Designing an antibody against Entamoeba nuclear transport factor 2

This site asks a binder to satisfy two kinds of chemistry at once. Its helices and strands offer oily side chains that favor burial, mixed with amides and charges that need hydrogen-bonding partners once water is displaced. The target is nuclear transport factor 2 from Entamoeba, and the binder is an antibody Fv. All structures and binding outcomes here are computed predictions, not laboratory measurements.

Target sequence: MSQEQLIQFATQFVNVFYNAFDTNKANLANFFQQMSTLTFETSTVQGQQAVLEKIQSLPFSSTKHVVSVIDAQQIPSNGVTMVLIKVIGKLSIDNENPHLFTETFVLAQNNGNWFVLNDIMRLADI

Starting heavy and light chains: VH: EVQLVESGGGLVQPGGSLRLSCAASGFSFRYDSVHWVRQAPGKGLEWVARIELKYKYKRYADSVKGRFTISADTSKNTAYLQMNSLRAEDTAVYYCAREDPDDPGISFAFDYWGQGTLVTVSS VL: DIQMTQSPSSLSASVGDRVTITCRASQDVRFFPVYQLAWYQQKPGKAPKLLIYWHDNLQSGVPSRFSGSGSGTDFTLTISSLQPEDFATYYCQQTFSLTRTFGQGTKVEIK

Predicted complex (target, then binder):
């Protein structure tokens, strides 16, 4: 995968993921599998169902992600492609002033199907 | 309001050159891509070229590779298509098109198009 | 490049008819849970207008009589009840790769 293809892949993923998060969280099921791990702030959960329950339990009535930076790297593996994605942007919660956030994804394949293996999300108030 | 305006079309002889411009207004560039799409008289749409505006990655259709060069000046919200070694089969209306620049639900589809500018390559 | 093939190249129909247009990609255009396939409408002398993205998502402002379906490499645009303003040429486009190639077009004419 060329660097250009990698950036397009990452941008496409980020767009589809945040559209689902911001407009229909039920569609996030399509992104996670049993081996998926989410860290949201200080809370870590594992498994598709646990990830969905965590996201749906967040005390947010509305969200809007605005992406500023997307970086991506291909992770070397023995014949298996994985992609590391770093996002920096702003997140508006309940139509309030936006917060700076960062989110890191590792995308992997299971039987040829892409999914989120790891997701680490942090409000960057430091 | 979002607008794309093409300019620079006209009549040119085979082997000649033209530079097309695509000026954008009503938004700020971020991770946008700008595309050129052409349509020969009575024919279908043919994708021509793409520039990704953050890293300036460029892609071309095989029919124009080596003859056309896409570029952009983000400070002017303007993309360009430099067309060299023009041929009769390059005669077309040239559209610029963009993906929606600020919606995270962007599908990479083109929802913003200019009006087109006619390029005629004839002796 | 991903080749896009539309069928038919033209068709004649009456107002009120159900119209279907097919589009085949030379390879799978799936990206996660979506298919990167768009449909456009073009009237003579005008720029194309986006109708459908992600193969079955209707663009804002597009009438609900338009719908998309399909999977893998095979996709369909349906107009459930053709209106006078729907006589136009329709194009599919793959949005999966960097080259964004179009189908050859399908002209819908009044019968």

The prefixes H: and L: mark the antibody's heavy and light chains, and unprefixed residues belong to the target. Numbering is sequential along each chain. Each round modifies the best design so far and is compared with it.

1. Q: What does H:Y57F do in CDR-H2? A: Predicted affinity rises, and the substitution is kept. H:Tyr57 lies against Gln3 and Glu4, while phenylalanine keeps both and also reaches Ile7. Dropping the hydroxyl probably suits that nonpolar neighbor.

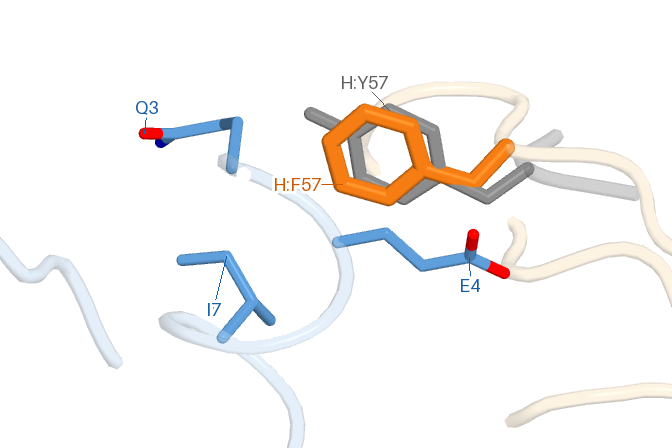
H:Y57F beside Gln3, Glu4 and Ile7, with the old side chain gray, the new one orange and target residues blue. Only one of the repeated predictions is pictured each time, with dashes for its possible hydrogen bonds; some don't hold up in repeat predictions, and the text doesn't count them.

2. Q: What comes of combining H:Y55R, H:D102F, H:P104Y and L:S97N? A: The combination raises predicted affinity, and all four carry forward. In CDR-H2, H:Arg55 keeps the Ile7 contact, replaces tyrosine's hydrogen bond to Asp71 with a salt bridge, and bonds to the Ile70 backbone. In CDR-H3, H:Asp102 only grazes Val66, whereas phenylalanine covers Thr11 and the strand from Val67 to Ile70. H:Tyr104 retains proline's contacts with Asn15 and Tyr18, loses His65, reaches Asn19, and hydrogen-bonds to Asp22 and Lys64. L:Asn97, like serine, just brushes Gln8. Broader coverage and charge pairing plausibly help, but no substitution can take the credit alone.

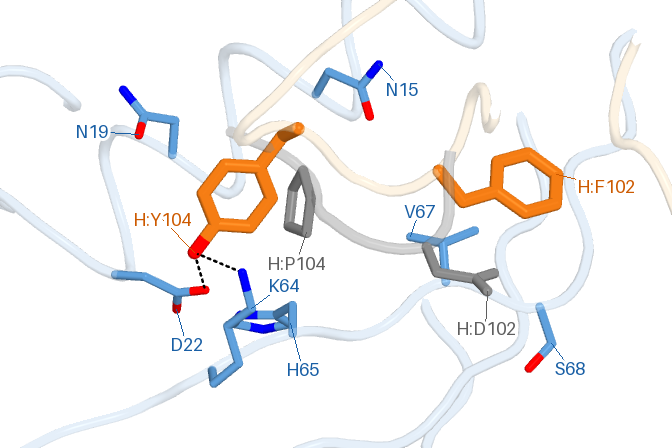
H:P104Y and H:D102F with Asn15, Asn19, Asp22, Lys64, His65, Val67 and Ser68.

3. Q: How does L:R100Y fare in CDR-L3? A: Predicted affinity falls sharply, so arginine stays. L:Arg100 hydrogen-bonds to Gln8, which tyrosine hardly reaches, and the backbone bond from L:Phe96 to Gln12 also disappears. Arginine's long, flexible hydrogen-bond donor seems better suited to this glutamine than a rigid ring.

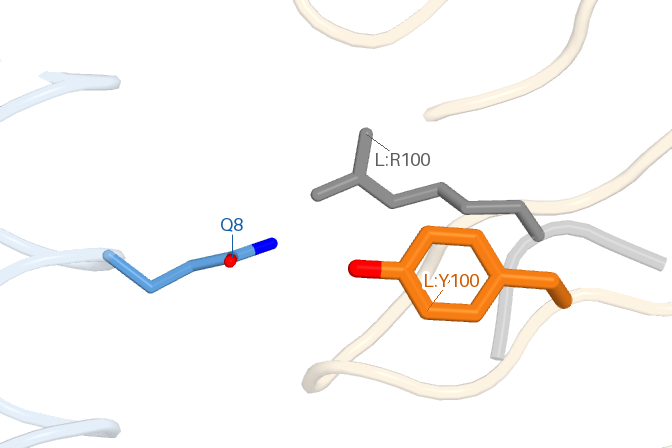
L:R100Y beside Gln8.

4. Q: What follows from H:G105D in CDR-H3? A: Predicted affinity rises, making this the best design so far. Glycine has no lasting target contact, and aspartate merely skims Asn19, while H:Ser107 loses a hydrogen bond to Asn15. These contacts do not explain the gain, though replacing flexible glycine might steady the loop.

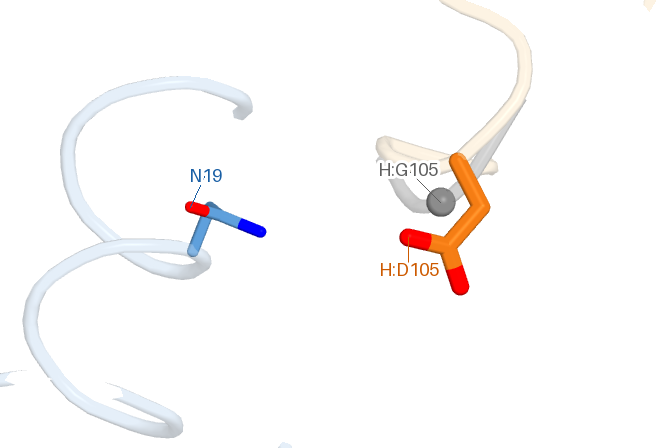
H:G105D beside Asn19.

5. Q: What about H:D103S in the same loop? A: Here predicted affinity falls, and aspartate is retained. Neither side chain holds a steady contact with the target, so any effect on loop shape or overall charge is conjecture.

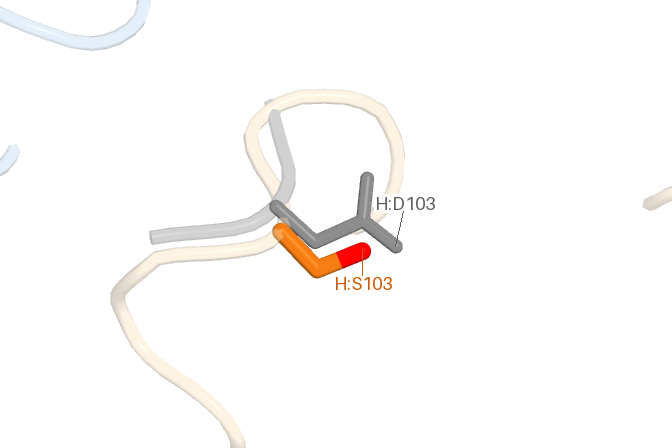
H:D103S, with no target residue near enough to draw.

6. Q: How do H:P101A, H:F108E, L:Y35N and L:Q36F perform together? A: They lower predicted affinity and are set aside. In CDR-H3, H:Ala101 loses proline's backbone hydrogen bond to Asn15. H:Glu108 bonds to Asn15 and still meets Gln12, but gives up the ring's contacts with Gln8 and Thr11. In CDR-L1, L:Phe36 settles against Gln12 and Val16, where glutamine had only a faint touch on Gln12, and L:Asn35 stays clear of the target, like tyrosine before it. The heavy-chain losses may outweigh the gains, but the effects cannot be separated.

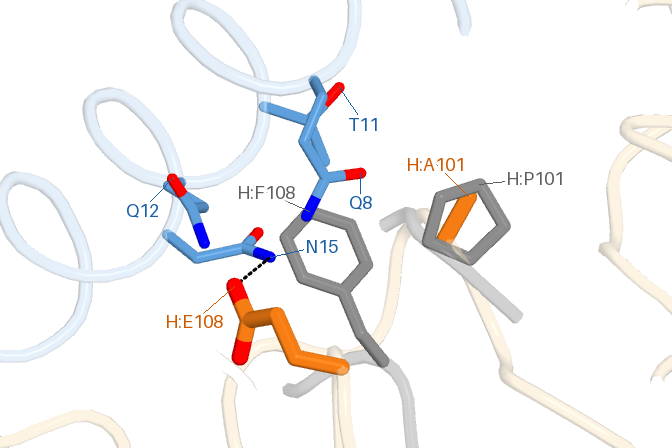
H:F108E and H:P101A with Gln8, Thr11, Gln12 and Asn15.

7. Q: What happens with L:F96R in CDR-L3? A: Predicted affinity holds about level, and the substitution is not adopted. Arginine keeps the backbone hydrogen bond to Gln8 and adds one to Gln12. Both use the main chain, which may explain why such different side chains perform alike.

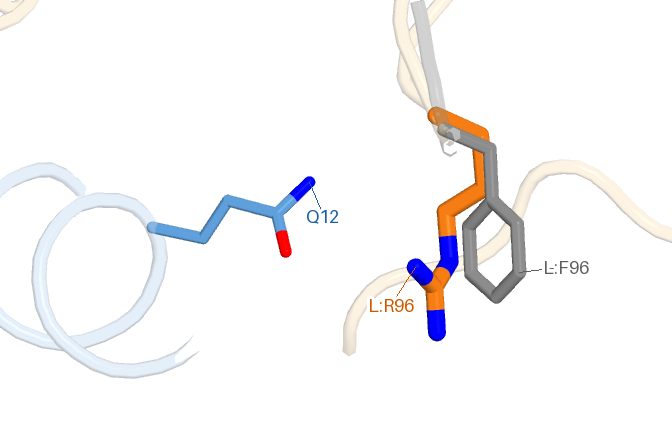
L:F96R beside Gln12.

8. Q: What is the effect of H:P101E in CDR-H3? A: There is a large fall in predicted affinity, and proline remains. Glutamate preserves the backbone bond to Asn15 and rests against Thr11, but neighboring H:Phe102 loses Thr11 and Val69, as it does alongside alanine in round 6. Proline's rigid ring may therefore matter for positioning the loop.

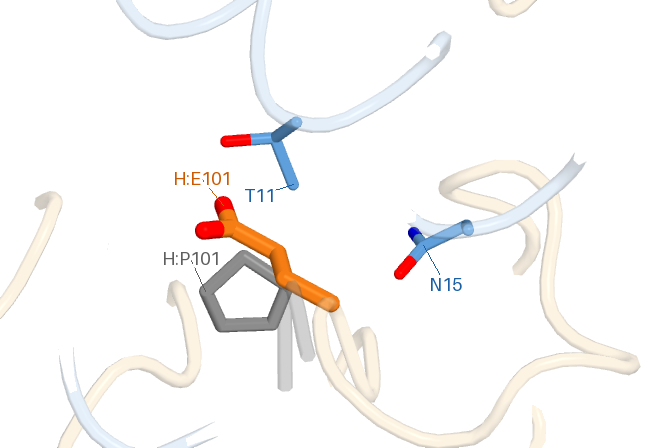
H:P101E with Thr11 and Asn15.

9. Q: Where do H:R30Y, H:F102V, H:D103E and L:R100K lead? A: Predicted affinity falls steeply, and none is kept. H:Val102 touches Asn15 and Val67, covering much less of the strand than phenylalanine. L:Lys100 keeps the positive charge but loses the hydrogen bond to Gln8. H:Glu103 gains a backbone bond to Lys64, while H:Tyr30 in CDR-H1 gives up a marginal contact with Ser68. The salt bridge from H:Arg55 to Asp71 also breaks, so several losses could share the blame.

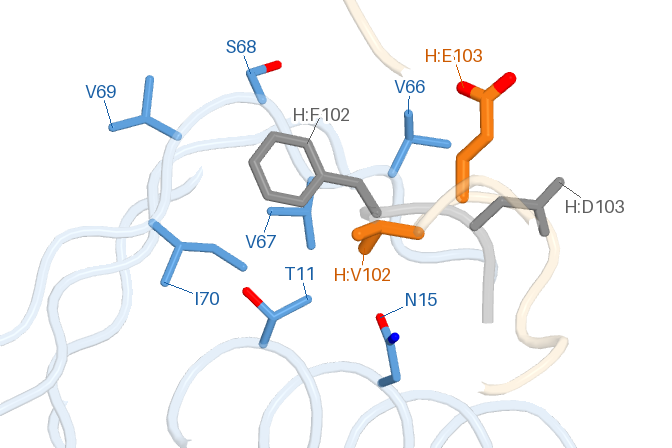
H:F102V and H:D103E with Thr11, Asn15 and the strand from Val66 to Ile70.

10. Q: What results from H:R50D, H:K58Y, L:N97K and L:R100N? A: This set brings a large fall in predicted affinity and is discarded. In CDR-H2, H:Asp50 forfeits arginine's salt bridge to Glu4 and may repel that acid, while H:Tyr58 grazes Glu4 much as lysine does. L:Lys97 and L:Asn100 both lose touch with Gln8, and H:Arg55 releases Ile70 and Asp71. No cause is isolated, but each replacement of L:Arg100 has now lost the Gln8 bond and accompanied a steep decline.

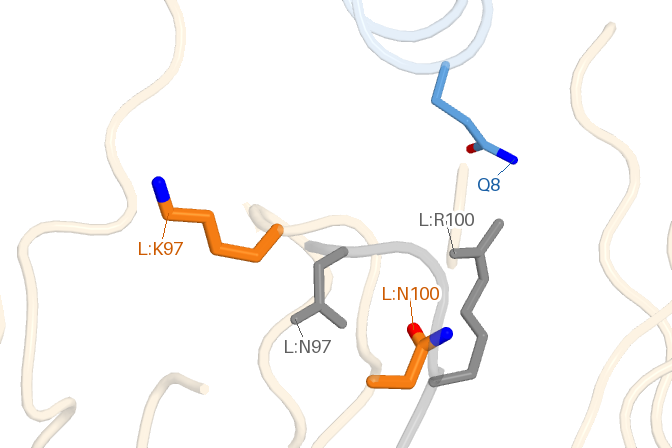
L:N97K and L:R100N beside Gln8.

11. Q: What do L:P33G, L:Q36F, L:T95V and L:F96R do together? A: Predicted affinity rises, and all four join the best design so far. In CDR-L1, L:Gly33 surrenders proline's contacts with Val16 and Phe31, while L:Phe36 lies across Gln12 and Val16. In CDR-L3, L:Val95 gains a backbone bond to Gln12 where threonine only brushed Gln8. L:Arg96 bonds to both glutamines through its backbone and to Gln12 through its side chain. Enclosing Gln12 may be the benefit. Since L:F96R alone is neutral and L:Q36F also appears in a losing set, context may matter.

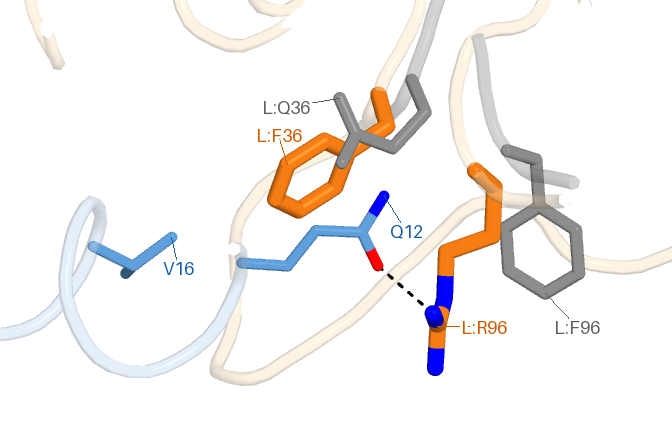
L:F96R and L:Q36F with Gln12 and Val16.

12. Q: How does the design respond to H:Y31T, H:K54F, H:F108S and L:F32A? A: Predicted affinity is essentially unchanged, and the set is not taken up. In CDR-L1, L:Phe32 nestles among Phe13, Phe31, Leu107, Trp114 and Phe115, whereas alanine reaches only Val16 and Phe31. H:Ser108 trades the ring's contacts for a hydrogen bond to Gln12. H:Thr31 and H:Phe54 stay peripheral, like the residues they replace. The contacts do not explain why losing so much aromatic packing costs so little.

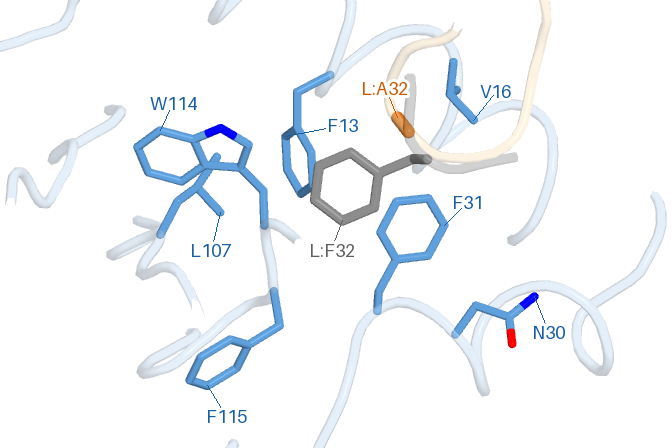
L:F32A with Phe13, Val16, Asn30, Phe31, Leu107, Trp114 and Phe115.

13. Q: What comes of H:P101Q, H:F102E, H:F108L and L:R96L? A: Predicted affinity falls, so the best design so far stands. H:Gln101 loses the bond to Asn15, and charged H:Glu102 leaves the largely nonpolar strand patch. H:Leu108 keeps only Gln12, and L:Leu96 retains just its backbone bond to that residue. H:Tyr104 also lets go of Asn15, Tyr18 and Asn19, suggesting a wider disturbance of CDR-H3.

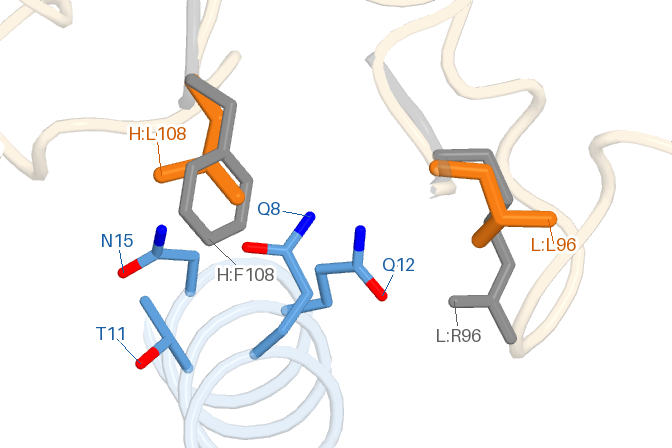
H:F108L and L:R96L with Gln8, Thr11, Gln12 and Asn15.

14. Q: What does H:Y31T do by itself in CDR-H1? A: Predicted affinity stays about the same, and tyrosine is left in place. By now H:Tyr31 only skims Ser68, and threonine makes no steady contact, so there is probably little to lose.

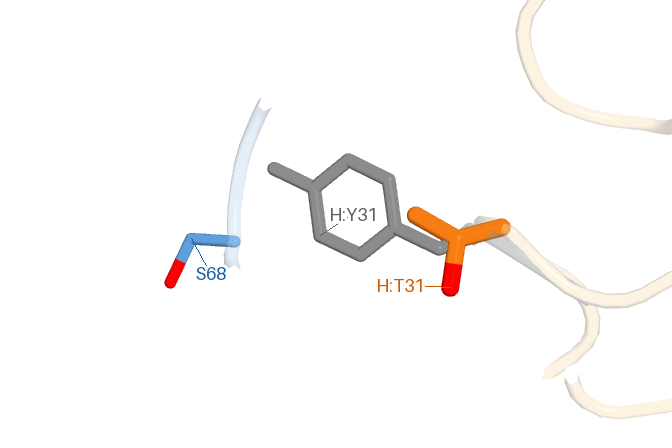
H:Y31T beside Ser68.

The best design overall emerges from round 11 and carries the substitutions of rounds 1, 2, 4 and 11. Its predicted affinity is far above that of the starting antibody, and its interface is modelled with confidence.

Final heavy and light chains: VH: EVQLVESGGGLVQPGGSLRLSCAASGFSFRYDSVHWVRQAPGKGLEWVARIELKRKFKRYADSVKGRFTISADTSKNTAYLQMNSLRAEDTAVYYCAREDPFDYDISFAFDYWGQGTLVTVSS VL: DIQMTQSPSSLSASVGDRVTITCRASQDVRFFGVYFLAWYQQKPGKAPKLLIYWHDNLQSGVPSRFSGSGSGTDFTLTISSLQPEDFATYYCQQVRNLTRTFGQGTKVEIK

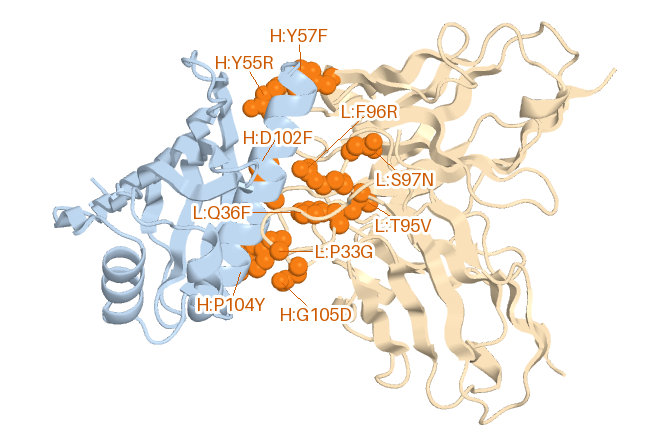
The final complex, with the target pale blue, the binder pale orange and side chains that differ from the start as orange spheres.

For this target, the predictions favor complementary charges around aromatic packing. H:Arg50 and H:Arg59 pair with Glu4, H:Arg55 with Asp71 and, in the final model, H:Asp105 with Lys64. Phenylalanine suits H:57 beside Ile7, while H:Phe102 covers the strand and H:Tyr104 combines packing with a bond to Asp22, though those two arrive only as part of a group. Gln8 and Gln12 are served by hydrogen bonds from CDR-L3, especially that of L:Arg100 to Gln8, with L:Phe36 alongside Gln12. L:Phe31 and L:Phe32 cover the aromatic patch, yet L:Phe32 and H:Phe108 can both be replaced in one combination without clear cost.

The predictions argue most clearly against replacing L:Arg100 or H:Pro101, and against serine at H:103 despite its lack of contact. With less certainty, they disfavor an acid at H:50 and a small or acidic side chain at H:102.